Substitutions in a minibinder against a DUF551 domain-containing protein

The target is a DUF551 domain-containing protein from the Rhizobium/Agrobacterium group.

Target sequence: MKWNSASNLPAERLVFLMFDHLASAQWVGYVNRDGICEWPEQVRGYRPTAWQEVIVDLTRIKAVGG

Starting binder sequence: SFEELKRQFLNGLIIYLPAVKFVLKDIKNAKDKKEKERYKRIFRHALKYLEEAIKIYEEVFPEGMGSEEFKKLKKEVEELKEAFKKVQ

Predicted starting complex, target first:
Amino acid sequence: MKWNSASNLPAERLVFLMFDHLASAQWVGYVNRDGICEWPEQVRGYRPTAWQEVIVDLTRIKAVGG
Amino acid sequence: SFEELKRQFLNGLIIYLPAVKFVLKDIKNAKDKKEKERYKRIFRHALKYLEEAIKIYEEVFPEGMGSEEFKKLKKEVEELKEAFKKVQ
Repeated sequence: MKWNSASNLPAERLVFLMFDHLASAQWVGYVNRDGICEWPEQVRGYRPTAWQEVIVDLTRIKAVGG
Repeated sequence: SFEELKRQFLNGLIIYLPAVKFVLKDIKNAKDKKEKERYKRIFRHALKYLEEAIKIYEEVFPEGMGSEEFKKLKKEVEELKEAFKKVQ
């Protein structure tokens, strides 16, 4: 699984968020336009350090396998 | 392997759907119109994402390879779609 830089973190979209500095580091949630987590409550107000899509992109399988 | 990617995809749906249901709850409980419209945008994007994922899954895994698990998840997405119409 590949984690993307927080520098290109999409706002107002549900994604996997990584919080490297927290014991429970991985959450499904979204951030505001300033990159601050708004949901879920457990990590509200923190800045994610990375992100990735929650659902695996099957498009690559289709393009390769036909 | 295809089976590993299929499992990862289904696990993603299993995790994503509850989060989308929470956004639907936020729409219903929004205090003002501005926040309500914001949550609607987040939800609408999530629905499009789910619908596209389902479409691609069905293209990659032919009929007969769809699990009862996938059929249940697909039904949940349709239910979310109907629920969204009621909060417009």

Every structure and every effect on binding described here is a computed prediction, not a measurement.

1. The first mutant carries F9Y, and the starting design serves as the template, the best design so far. Binder Phe9, in helix 1, rests against target Ile55 and Leu58. For this mutant, predicted association is strongly disfavored relative to the template. Tyr9 trades Ile55 for target Val56, and binder Tyr49 loses its hydrogen bond to the Ile55 backbone. The added hydroxyl probably sits poorly among these aliphatic side chains.

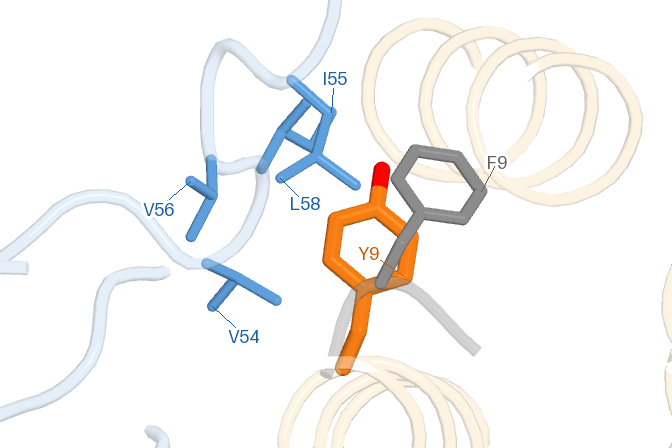
F9Y beside target Val54, Ile55, Val56 and Leu58, with the old side chain gray, the new one orange and target residues blue. Only one of the repeated predictions is pictured each time, with dashes for its possible hydrogen bonds; only those that persist from model to model count as bonds in the text.

2. Q8A is combined with F9Y. In the template, Gln8 lies against target Val56, and Phe9 against Ile55 and Leu58. With both substitutions installed, the binder is expected to prove far inferior. Ala8 hardly reaches Val56, and although Tyr9 touches all three target residues, binder Tyr49 again loses its bond to the Ile55 backbone. Since F9Y is very damaging alone, the effect of Q8A remains unclear.

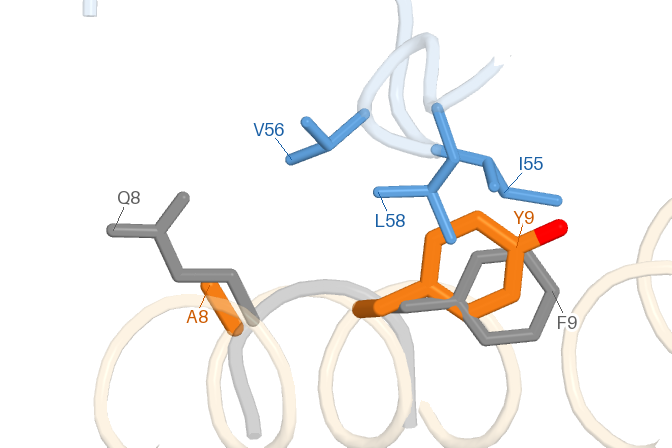
Q8A and F9Y with target Ile55, Val56 and Leu58.

3. G12A adds a methyl group in helix 1, where binder Gly12 only grazes target Val54 and Ile55. Predicted binding moves sharply downward. Ala12 makes no firmer contact, while binder Gln8 and Ile15 part from target Val56 and Val28, respectively. Alanine usually stabilizes a helix better than glycine, but here it may disturb how the helix lies on the target.

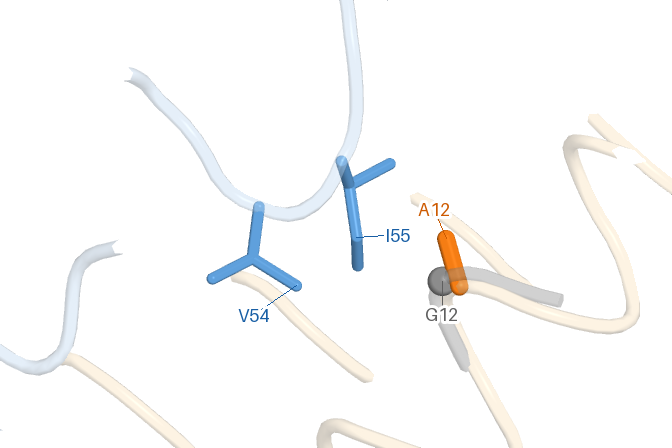
G12A opposite target Val54 and Ile55.

4. Q8T places a shorter, branched side chain where binder Gln8 meets target Val56. The computed verdict is a severely impaired binder. Thr8 still touches Val56, but the hydrogen bond from binder His45 to target Arg13 disappears. Threonine's low helix propensity may contribute; the local contacts do not explain so large a loss.

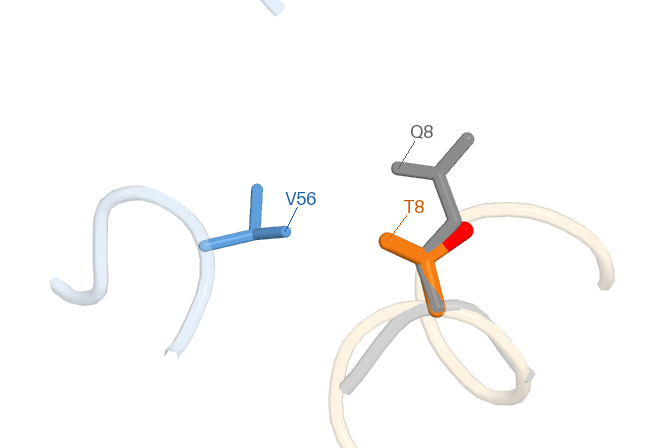
Q8T next to target Val56.

5. G12S introduces a small polar side chain at binder Gly12, which skims target Val54 and Ile55. The mutant's affinity is estimated to be far lower than the template's. Ser12 does settle against Ile55, but binder Ile15 leaves target Val28, and binder His45 and Tyr49 lose interactions with target Arg13 and Glu53. As with alanine, a side chain here seems to unsettle contacts elsewhere.

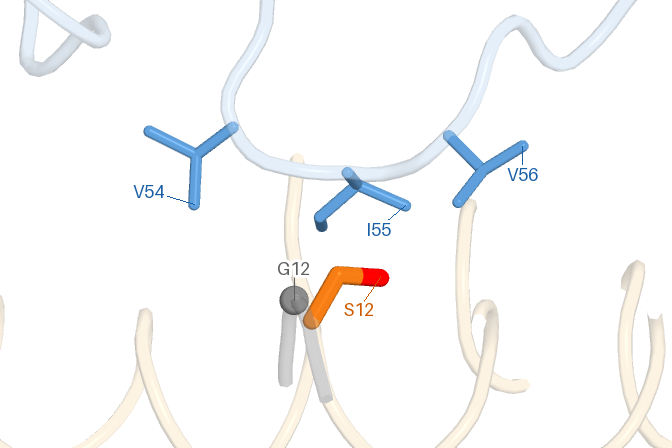
G12S with target Val54, Ile55 and Val56.

6. F9Y and F22G alter two aromatic residues of helix 1: Phe9, which contacts target Ile55 and Leu58, and Phe22, which leans on target Trp39. This mutant is predicted to bind more weakly than the template. Tyr9 adds target Val56, Gly22 nearly loses Trp39, and binder Val23 picks up target Leu14. The penalty is milder than for F9Y alone, so it offers no evidence that the Phe22 ring is essential.

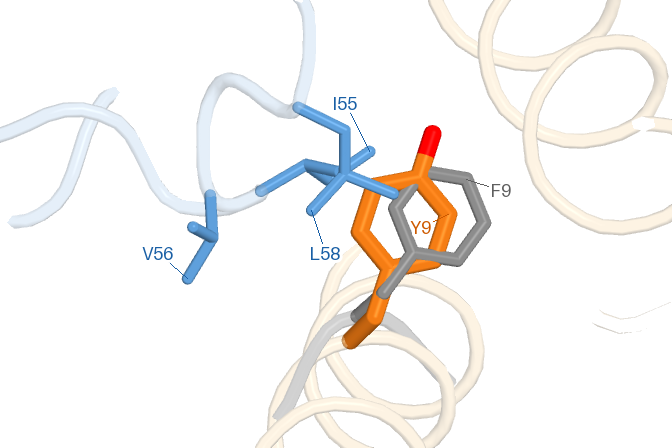
F9Y among target Ile55, Val56 and Leu58.

7. A19G removes the methyl group through which Ala19, in helix 1, touches target Leu14 and Trp39. For the binder carrying it, modelled association is heavily disfavored relative to the template. Gly19 scarcely meets either residue, and binder His45 and Tyr49 again lose interactions with target Arg13 and Glu53. Glycine plausibly leaves a gap at the interface and makes the helix more flexible.

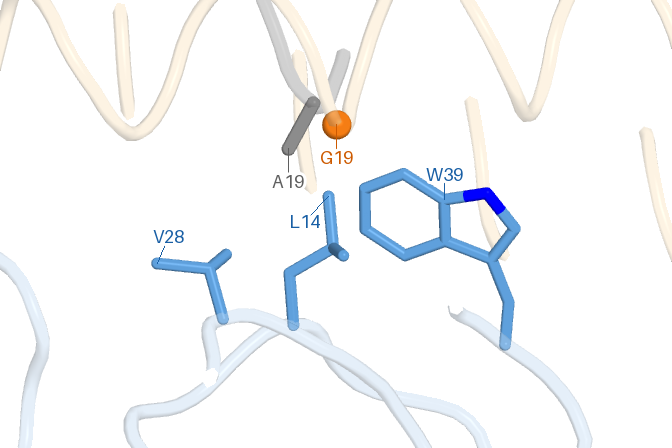
A19G facing target Leu14, Val28 and Trp39.

8. Q8M replaces binder Gln8, which abuts target Val56, with a nonpolar residue of similar length. With methionine installed, the binder is expected to be inferior. Met8 keeps Val56, but binder Ile15, His45 and Tyr49 each give up an interaction. Methionine costs less than threonine, perhaps because an unbranched chain suits the helix, yet greater hydrophobicity brings no apparent benefit.

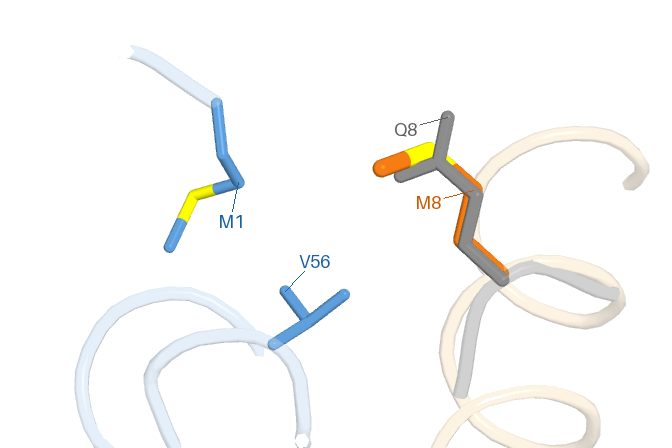
Q8M near target Met1 and Val56.

9. Y16W and D26E both enlarge residues of helix 1. Tyr16 nestles among target Leu14, Val54 and Ile55, whereas Asp26 only brushes target Tyr30. The direction of predicted binding is steeply downward. The mutant cannot be placed reliably on the target, so its contacts are unknown. The indole may be too bulky for the tyrosine's site, but the two substitutions cannot be judged separately.

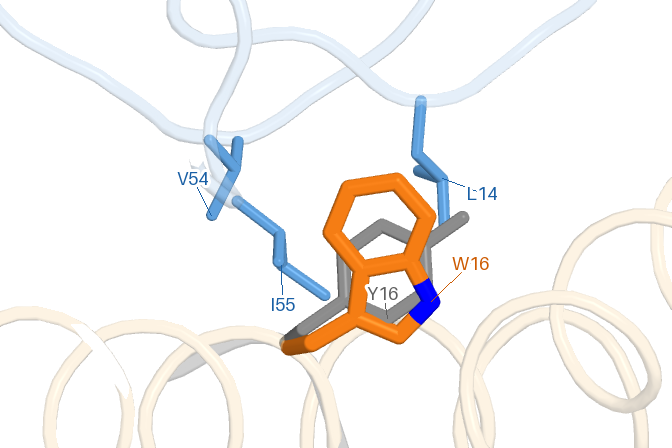
Y16W with target Leu14, Val54 and Ile55.

10. I15V is paired with Y57W. Binder Ile15, in helix 1, touches target Phe16, Val28 and Val54, and Tyr57, in helix 2, touches target Leu58. The predicted verdict is an impaired binder. Val15 retains only Val28, and Trp57 finds no lasting partner. Both sites lose nonpolar contact, and either could account for the decline.

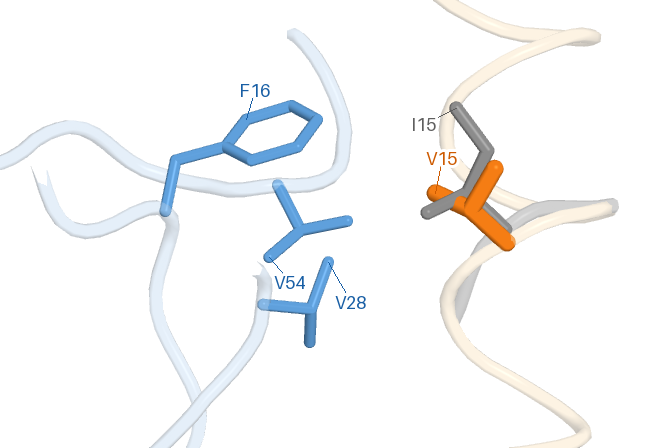
I15V beside target Phe16, Val28 and Val54.

11. A19D puts a carboxylate where binder Ala19 meets target Leu14 and Trp39. Affinity is estimated to be higher than the template's, and this mutant becomes the new template. Asp19 lies against target Val28, which binder Ile15 relinquishes along with Phe16. Binder Tyr16 gains a hydrogen bond to the Leu14 backbone, while binder Val23 reaches Trp39 and Phe9 reaches target Ile61. The aspartate forms no salt bridge, so the benefit may come from a reseating of helix 1.

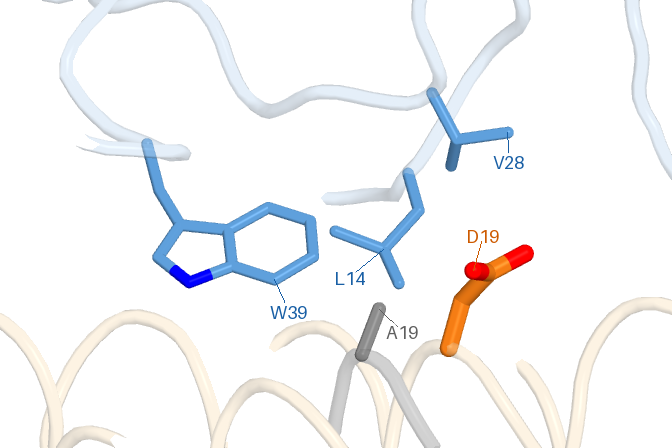
A19D facing target Leu14, Val28 and Trp39.

12. Y39Q changes helix 2, where Tyr39 of the A19D template rests on target Trp39 and hydrogen-bonds to target Glu41. This mutant is computed to bind about as strongly as the template, which is retained. Gln39 has no persistent contact, but binder Glu35 forms a salt bridge with target Arg44, and binder Arg38 bonds to the backbone of target Glu38. These polar gains may offset the loss of the ring.

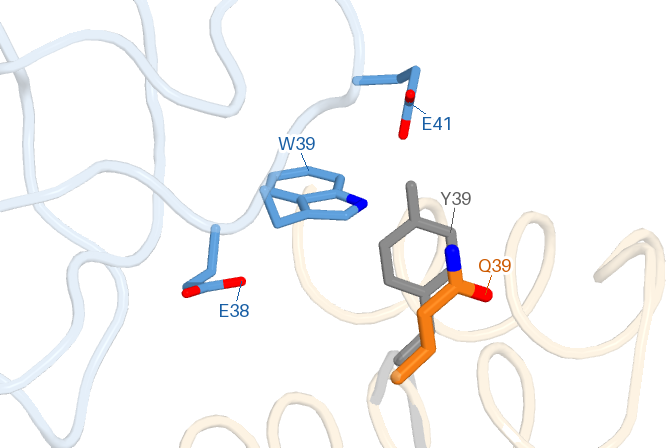
Y39Q with target Glu38, Trp39 and Glu41.

13. Y39L and A53S are made together in helix 2. Binder Tyr39 engages target Trp39 and Glu41, and Ala53 adjoins target Ile55 and Leu58. For this mutant, predicted association is favored over the template, and both substitutions are carried forward with A19D. Leu39 only glances off Trp39, and Ser53 keeps just Ile55. Binder Leu5, however, gains target Val56 and Leu58, and binder Glu35 pairs with target Arg44. That salt bridge also forms with Y39Q, so it is unlikely to explain the gain alone, and neither substitution can be credited individually.

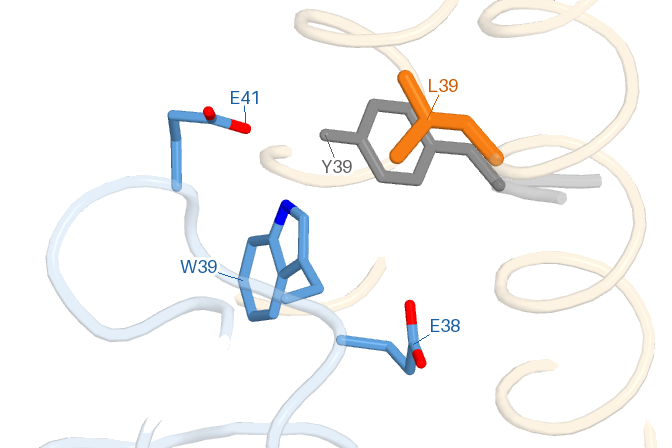
Y39L with target Glu38, Trp39 and Glu41.

14. F70Y adds a hydroxyl to binder Phe70, in helix 3, which makes no sustained contact with the target. With tyrosine installed, the binder is expected to prove roughly equivalent, and the template keeps Phe70. Tyr70 also stays off the interface, which probably explains why this conservative change is tolerated.

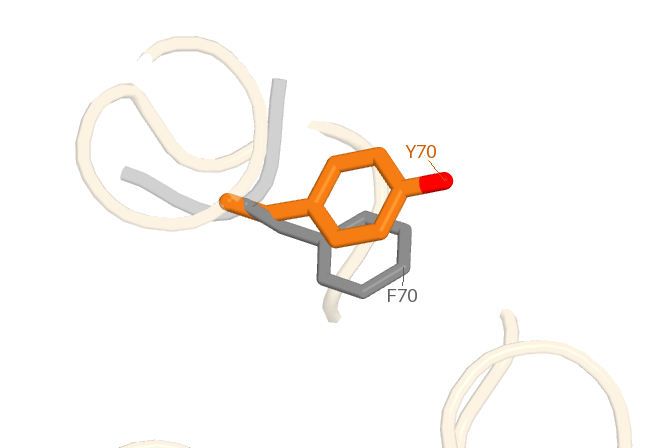
F70Y, with no target residue near enough to draw.

15. S1W places a large aromatic residue at the binder's amino terminus, where Ser1 has no regular partner on the target. Computed binding falls far below the template's. Trp1 has no such partner either, and the contacts leave the result unexplained.

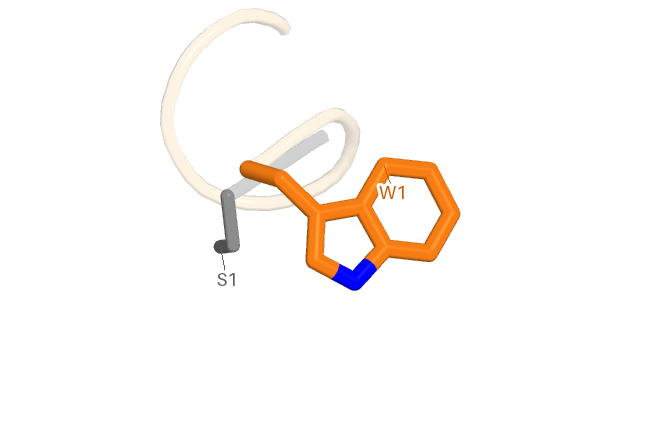
S1W, with no target residue within drawing range.

16. Y16Q exchanges a ring for an amide at binder Tyr16, which hydrogen-bonds to the backbone of target Leu14 and presses against Leu14, Val54 and Ile55. The modelled verdict is an impaired binder. Gln16 preserves the hydrogen bond and the contacts with Val54 and Ile55, but no longer packs against Leu14. The ring's nonpolar surface therefore appears to matter even when the bond survives.

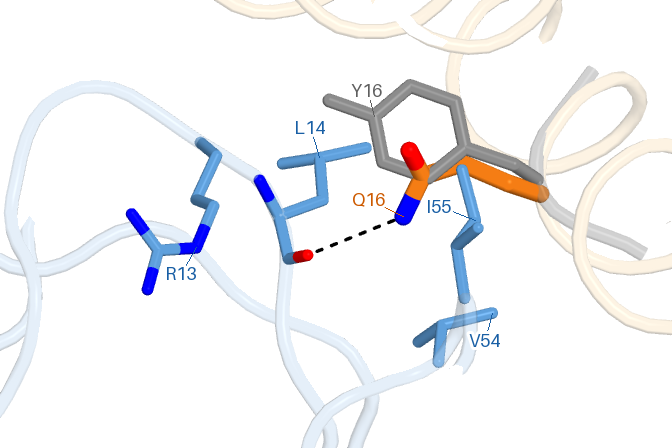
Y16Q among target Arg13, Leu14, Val54 and Ile55.

17. G12Y sets an aromatic ring where binder Gly12 lightly meets target Val54 and Ile55. Affinity is estimated to be lower than the template's. Tyr12 lies on Ile55 and target Val56, but binder Leu5 and Gln8 both lose Val56, and Leu5 also loses target Leu58. The ring seems to gain its contacts at its neighbors' expense.

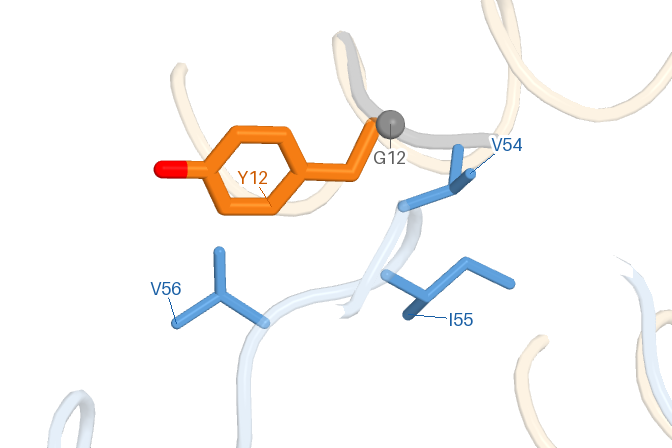
G12Y opposite target Val54, Ile55 and Val56.

The best design overall carries A19D, Y39L and A53S. It is predicted to bind far better than the starting design, and its interface is modelled with confidence.

Final binder sequence: SFEELKRQFLNGLIIYLPDVKFVLKDIKNAKDKKEKERLKRIFRHALKYLEESIKIYEEVFPEGMGSEEFKKLKKEVEELKEAFKKVQ

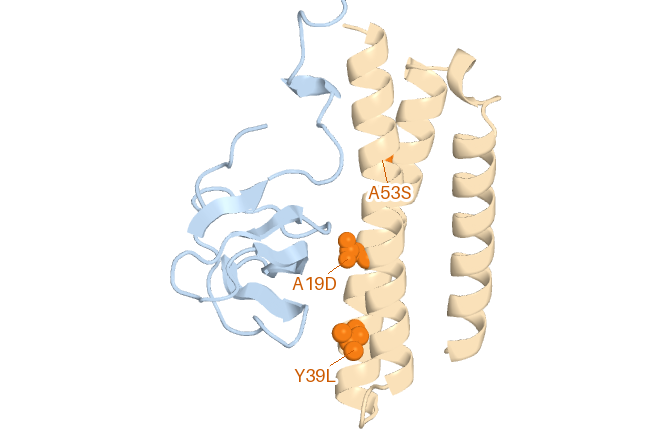
The whole final complex, with the target pale blue, the binder pale orange and side chains that differ from the start as orange spheres.

The predictions favor a binder that covers the target's nonpolar stretch of Val54, Ile55, Val56, Leu58 and Ile61. Helix 1 does much of this with Leu5, Phe9, Leu13 and Ile15, supported by binder Tyr49, Val60 and Phe61. Among the residues tried, the preferences are glutamine at binder position 8, a ring without a hydroxyl at 9, and glycine at 12. Position 16 favors tyrosine, which both covers target Leu14 and bonds to its backbone, and position 19 favors aspartate, beside target Val28.

At target Trp39, the favored design offers nonpolar Phe22 and Val23 and a hydrogen bond from Asp26. Helix 2 supplies complementary charges, Glu35 for target Arg44 and Arg38 for target Glu38, while its His45 bonds to target Tyr30. Binder Leu39 and Ser53 are supported only as a pair.

The predictions argue against tyrosine at binder position 9, threonine or methionine at 8, small or large side chains at 12, glutamine at 16, glycine at 19 and tryptophan at the amino terminus. The combinations Y16W with D26E and I15V with Y57W are also disfavored.